# Variants of a minibinder against a serralysin C-terminal domain protein

The target was a peptidase M10 serralysin C-terminal domain-containing protein from Oscillatoriaceae.

Target sequence: MTVGHAKSERVFGAEGADRFFVTSGGNNIMTGGAGADQFWIASAEIPDSANIITDFFSGEDVIGIAGLGIGFDDLTITDGDLGAVISANGSDLAIVTNLSADLVANQDYFVFV

Starting binder: DKNYDLITIIVPSKYKKLLEYIKKTAREKGMEAVLYKDKGYILRIRVLKSEDDEMTKFISKAAIAFLAYLRSLQ

The predicted pose of the binder on its target:
């Protein structure tokens, strides 16, 4: 579905550990695959819409948030229609479609820079 | 290759120059880096595992500085 603003991409990780960086715009779909992947869902700017992580693997993967001046306690993690929704300051940063909020709400899965 | 990681950076069109800067830096360090347009711009960098953390940190800092610069123009 196209909503008439920032274009979305669908990207897949390669063999080994992958690093995904998204900026403003949002609605990008990221599939990490095997390996210890990093999903940097915000960099200095809240995205216009949540980005989508399809396969977060607990214990290997991490979610990165850069340049917002926030920490884990500033996040709201709730269950939504598509999966766990990660929000900050009333704006959705990402949706993790394969996990419930309870499983995502673990500070060990997050890196703040 | 098991000695390499893949960095993928996705930006809307207004951030193209950020990716051009990151690509130049990656190539100066000997990395394979390809920048292309699809719906927005995508930069993919093949990075040695030993260099991944430094490159990841560089990208985060570059994005922060670039956004601060853009905001100063408005």
């Amino acid at each position: 579905m196209t909503v008439g603003h920032a274009k979305s991409e669908r990207v897949f990780g390669a063999e080994g550990a992958d690093r995904f960086f998204v900026t403003s715009g949002g609605n990008n779909i990221m599939t990490g695959g095997a390996g210890a992947d990093q999903f940097w869902i915000a960099s200095a700017e809240i995205p216009d819409s949540a980005n989508i992580i399809t396969d977060f693997f607990s214990g290997e993967d991490v979610i990165g948030i850069a340049g917002l001046g926030i920490g884990f306690d500033d996040l709201t993690i709730t269950d939504g229609d598509l999966g766990a929704v990660i929000s900050a300051n009333g704006s959705d940063l990402a949706i993790v479609t394969n996990l419930s909020a309870d499983l995502v709400a673990n500070q060990d899965y997050f890196v703040f820079v | 290759d098991k000695n390499y990681d893949l960095i993928t950076i996705i930006v809307p069109s207004k951030y193209k120059k950020l990716l051009e800067y990151i690509k130049k830096t990656a190539r100066e360090k000997g990395m394979e880096a390809v920048l292309y347009k699809d719906k927005g711009y995508i930069l993919r960098i093949r990075v040695l595992k030993s260099e991944d953390d430094e490159m990841t940190k560089f990208i985060s800092k570059a994005a922060i500085a670039f956004l601060a610069y853009l905001r100063s123009l408005q």

All structures and effects on binding described here were computed, not measured.

Trial 1. I64L changed a residue in the binder's second helix that rested against target A44 and G67. Relative to the starting design, the first reference, it was predicted to weaken binding. The variant could not be placed reliably on the target. Since the two residues are isomers, side-chain shape may matter here.

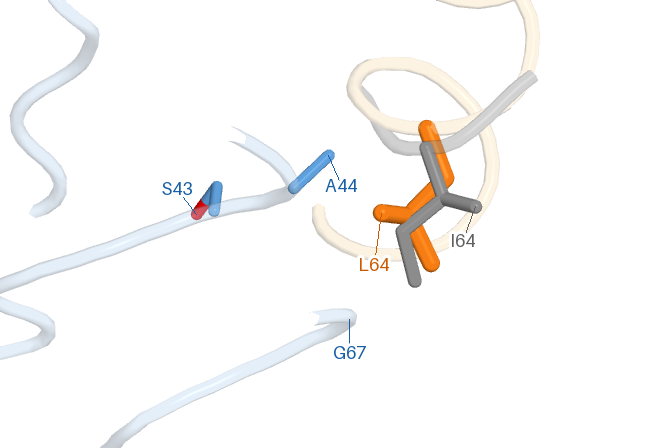
I64L near target S43, A44 and G67, with the old side chain in gray, the new one in orange and target residues in blue. These views use one predicted model apiece and draw its polar contacts as dashes; some don't hold up in repeat predictions, and the text doesn't count them.

Trial 2. K39N replaced a binder loop lysine that lay against target K7 and S8 and hydrogen-bonded through its backbone to target E9. The predicted effect was strongly negative. No dependable bound structure emerged, but asparagine may be too short to cover this stretch of the target.

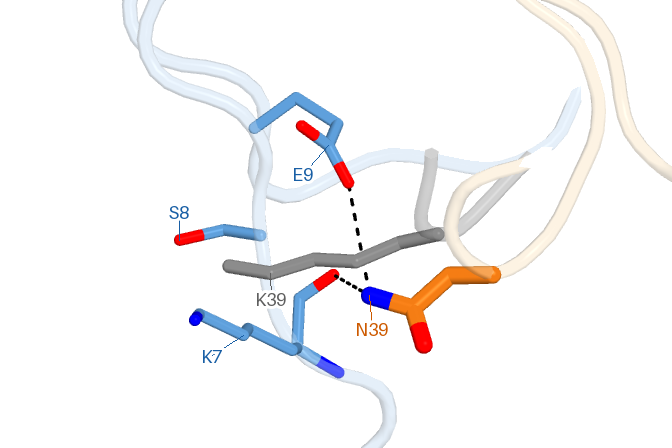
K39N beside target K7, S8 and E9.

Trial 3. D52A removed a carboxylate in the binder's second helix that contacted target R19 and formed a salt bridge with it. The change was predicted to strengthen binding greatly, and the variant became the reference. The A52 backbone hydrogen-bonded to R19, which also gained a salt bridge from binder D53 and a hydrogen bond from binder T56. The smaller residue probably let the arginine settle among better-placed partners.

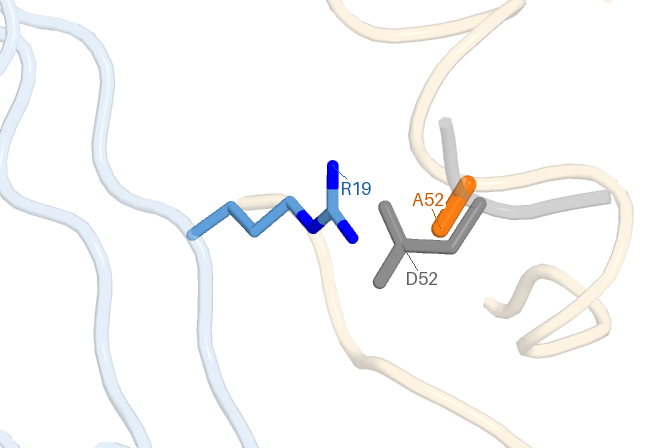
D52A next to target R19.

Trial 4. I59G and I64L altered two isoleucines in the binder's second helix, the former touching target F21 and the latter target A44 and G67. Together they were predicted to weaken binding severely, and the binding geometry was uncertain. Glycine removes nonpolar surface and tends to destabilize helices, but I64L had been unfavorable alone, so the loss could not be assigned solely to I59G.

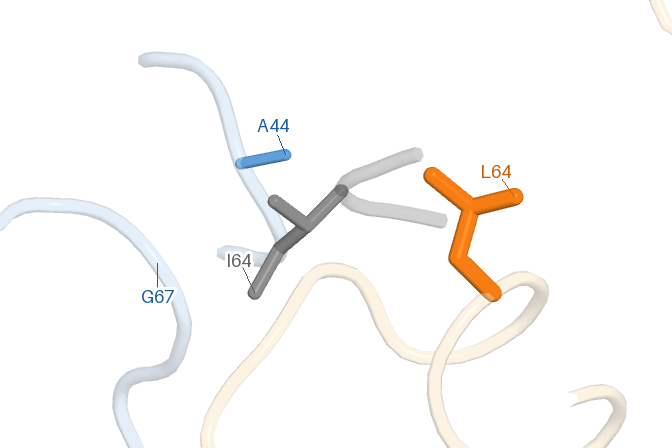
I64L with target A44 and G67, the variant superimposed on the earlier design's pose.

Trial 5. I7N put an amide into the binder's first strand, where isoleucine had contacted target R19 and F21. A large negative effect was predicted. Without a reliable model of the complex, lost nonpolar cover on F21 and asparagine's low strand propensity were only plausible explanations.

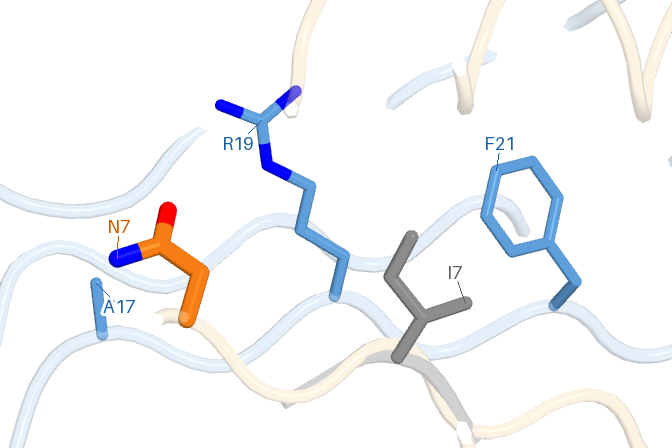
I7N with target A17, R19 and F21, the variant overlaid on the earlier design's pose.

Trial 6. I10Q changed a residue of the same strand that nestled among target E9, V11, V22 and N28 and paired its backbone with target F21 and T23. Predicted binding was much weaker, and no trustworthy placement was obtained. A flexible, polar glutamine probably suited the two target valines poorly.

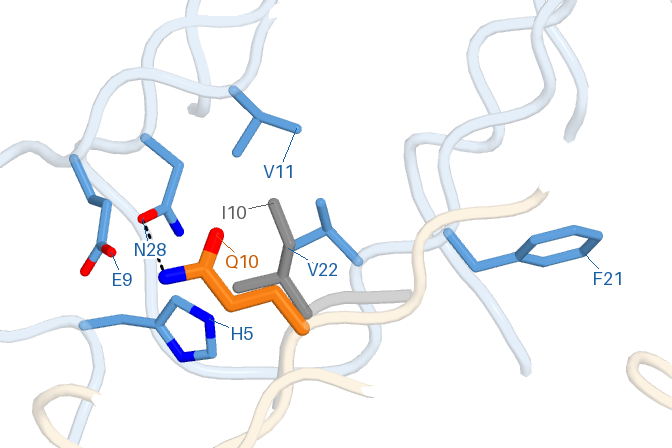
I10Q among target H5, E9, V11, F21, V22 and N28.

Trial 7. I59W enlarged a side chain in the binder's second helix that leaned on target F21. This was predicted to weaken binding sharply. Tryptophan made no persistent contact with the target, suggesting that its ring did not fit the space isoleucine had occupied.

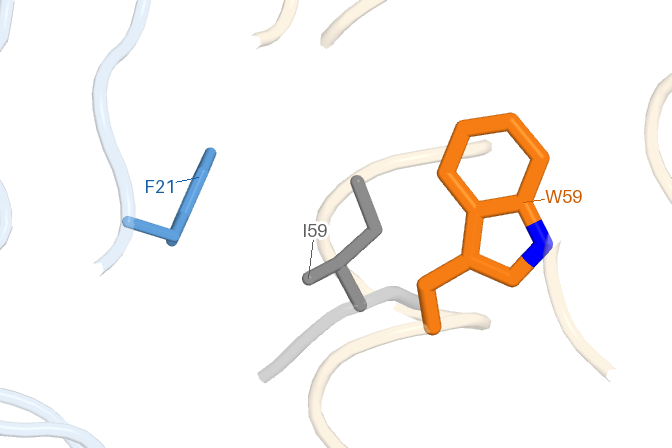
I59W beside target F21.

Trial 8. A63I added bulk to the binder's second helix, where alanine had only grazed target S43 and A44. The predicted effect was positive, and the change was carried into the reference. Isoleucine reached target F21, T23 and S43, apparently filling a gap beside the aromatic ring.

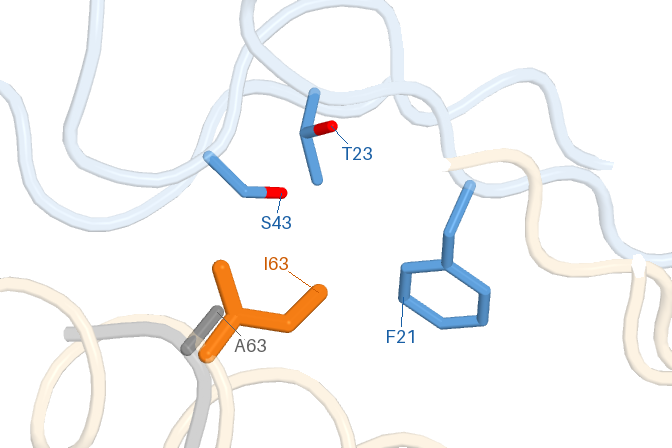
A63I with target F21, T23 and S43.

Trial 9. K39H replaced the binder loop lysine, which in this reference touched target K7, S8 and E9 and hydrogen-bonded to the S8 backbone and to E9. Predicted binding was essentially unchanged, so the reference stood. Histidine kept contact with K7 and E9, including the bond from its own backbone to E9, suggesting that the bond to S8 was dispensable.

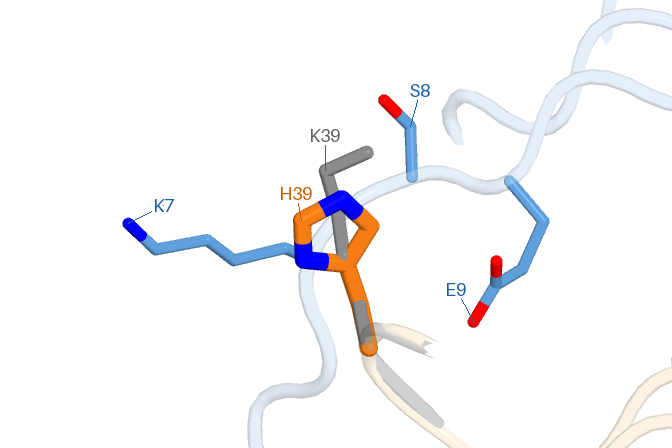
K39H near target K7, S8 and E9.

Trial 10. Y15N shortened a binder loop residue that lay on target T23 and hydrogen-bonded to target E45. The predicted effect was neutral, and the change was not kept. Asparagine had no lasting target contact, but a new salt bridge from binder R71 to E45 may have compensated.

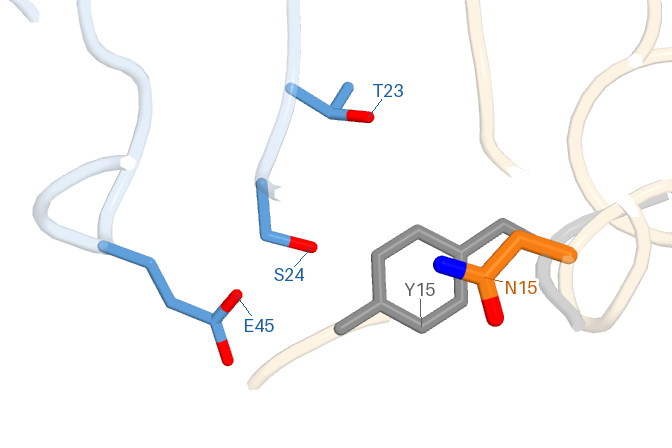
Y15N with target T23, S24 and E45.

Trial 11. T56I replaced a threonine in the binder's second helix that hydrogen-bonded to target R19 and contacted target F21 and W40. Binding was predicted to weaken greatly. Isoleucine still touched these residues, but the hydrogen bond was gone, as were the bonds from binder A52 and D53 to R19. The hydroxyl therefore seemed to organize the polar network around the arginine.

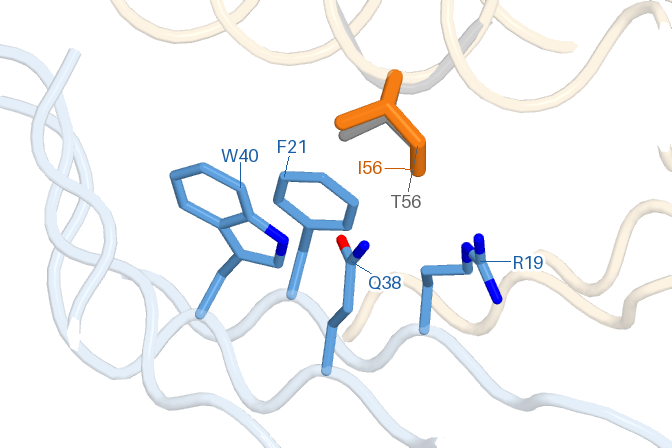
T56I among target R19, F21, Q38 and W40.

Trial 12. I59Q introduced a polar side chain where the binder's helical isoleucine met target F21. The predicted effect was large and negative. Glutamine scarcely reached F21, binder I64 lost contact with target A44, and the first strand's hydrogen bonds shifted around target A17 and D18. With the glycine and tryptophan variants, this pointed to a need for a medium-sized nonpolar residue.

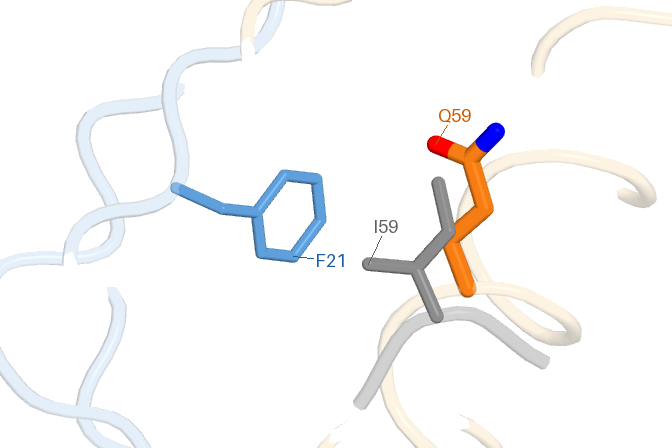
I59Q next to target F21.

Trial 13. K39Y placed an aromatic ring at the binder loop position adjoining target K7, S8 and E9. No appreciable difference in binding was predicted, and lysine was retained. Tyrosine contacted the same residues and preserved the backbone hydrogen bond to E9. As histidine was also tolerated and asparagine was not, side-chain size appeared to matter more than charge.

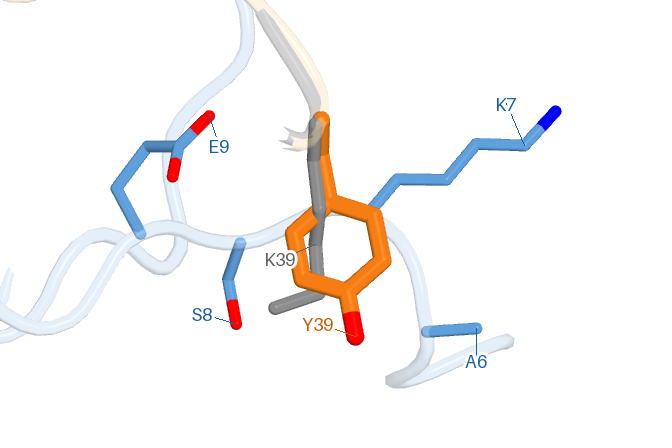
K39Y alongside target A6, K7, S8 and E9.

Trial 14. G40N changed a binder loop glycine whose backbone bonded to target E9, and S60I a second-helix serine that only brushed target F21, W40, A66 and V113. The pair was predicted to strengthen binding, and both entered the reference. N40 added hydrogen bonds to target E9 and the target K7 backbone, while I60 settled against F21, W40 and V113, although binder I10 lost its bonds to target T23. Either the new polar bonds or the nonpolar burial, or both, could explain the gain.

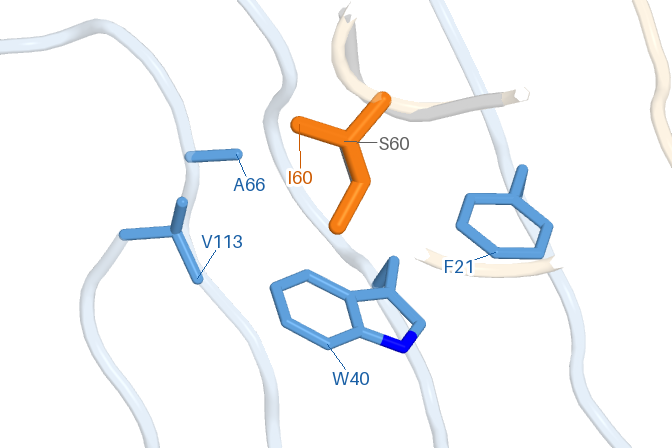
S60I with target F21, W40, A66 and V113.

Trial 15. T8Y altered a residue in the binder's first strand that touched target V11 and F20, and L67H one in the second helix that touched target A44 and E45. Predicted binding stayed about level, and neither was adopted. H67 kept leucine's contacts, while Y8 preserved strand pairing and added contact with target F12 and a hydrogen bond to its backbone. Losses elsewhere may have offset this, including the bond from binder R44 to F12 and the salt bridge from binder D5 to target R19.

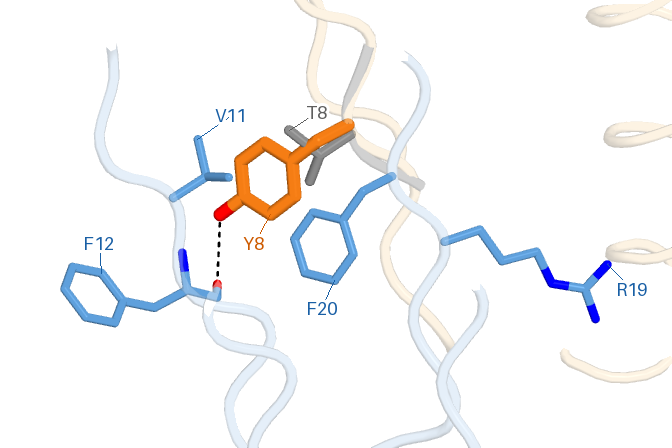
T8Y near target V11, F12, R19 and F20.

Trial 16. D5F replaced an aspartate in the binder's first strand that touched target A17 and paired with target R19, while I60V trimmed the helical residue on target F21, W40 and V113. The combination was predicted to weaken binding. F5 lay against A17 and R19 without a salt bridge, and V60 no longer reached F21. Either loss could have been responsible.

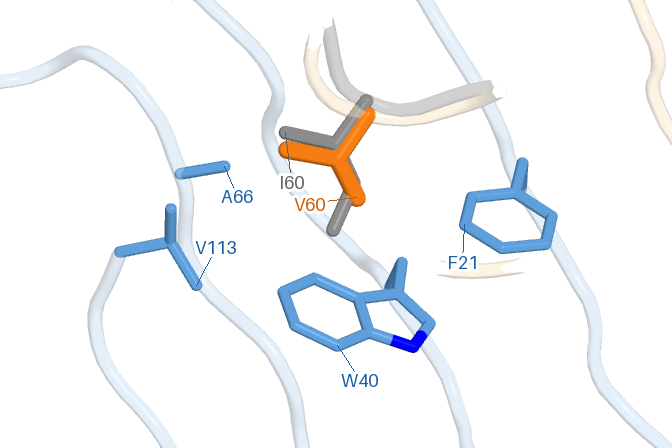
I60V with target F21, W40, A66 and V113.

Trial 17. K49R exchanged basic residues in the binder's second helix, at a site in marginal contact with target A17. The predicted effect was negligible, leaving the reference in place. Arginine was equally peripheral, which probably explained the result, although binder I63 lost contact with target F21.

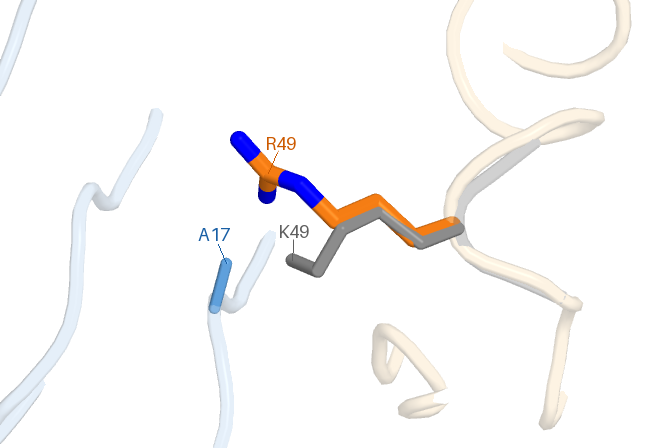
K49R beside target A17.

Trial 18. D38Y removed a binder loop charge lying against the like-charged target E9, and D53W removed the second helix's salt bridge to target R19. Their joint predicted effect was negative. Y38 hardly met E9, W53 only skimmed target R19 and W40, and binder A52 lost its bond to R19. Disruption around the arginine may have outweighed any relief of repulsion, though the changes were not tested separately.

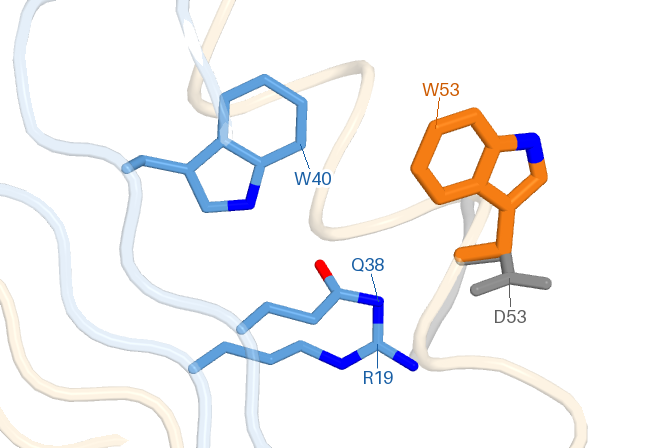
D53W near target R19, Q38 and W40.

Trial 19. I10N placed a short amide in the binder's first strand, where isoleucine contacted target E9, V11, V22 and N28. It was predicted to weaken binding. Asparagine kept the backbone pairing with target F21 and hydrogen-bonded to N28, but lost both valines, and binder N40 lost its side-chain bonds to target K7 and E9. As with glutamine, a polar group seemed a poor substitute for nonpolar contact.

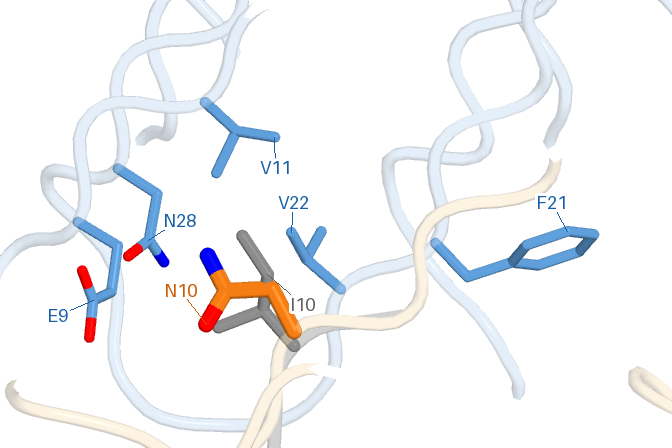
I10N among target E9, V11, F21, V22 and N28.

The best design overall came from trial 14, carried G40N, D52A, S60I and A63I, and had a confidently modelled interface. It was predicted to bind much more strongly than the starting design.

Final binder: DKNYDLITIIVPSKYKKLLEYIKKTAREKGMEAVLYKDKNYILRIRVLKSEADEMTKFIIKAIIAFLAYLRSLQ

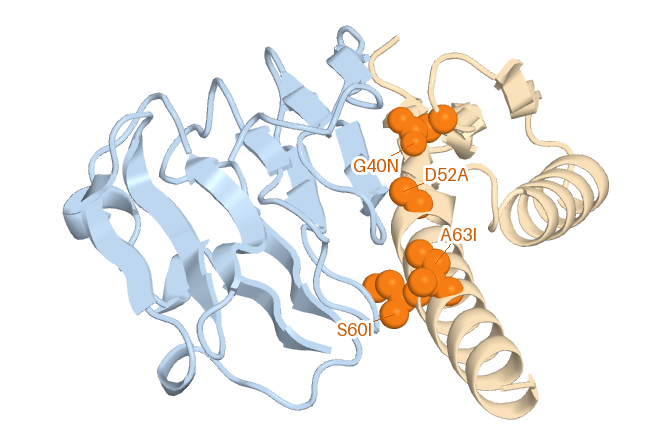
The final complex, with the target in pale blue, the binder in pale orange and side chains that differ from the start as orange spheres.

The predictions favored a binder that paired its first strand with the target backbone at A17, R19 and F21 and covered the surface around target F21 and W40 with medium-sized nonpolar side chains. Isoleucine suited binder positions 7, 59 and 63, and probably 60, which was never changed alone. It was also preferred at position 10, against target V11 and V22, and at 64, against target A44 and G67. Target R19 was best served by a small residue at binder position 52, a hydroxyl at 56 and probably carboxylates at 53 and 5. Beside target K7 to E9, binder position 39 accepted lysine, histidine or tyrosine, and asparagine at 40 may have helped. The predictions disfavored amides at binder positions 7, 10 and 59, tryptophan at 59, asparagine at 39, leucine at 64, and changes that broke up the polar network around target R19.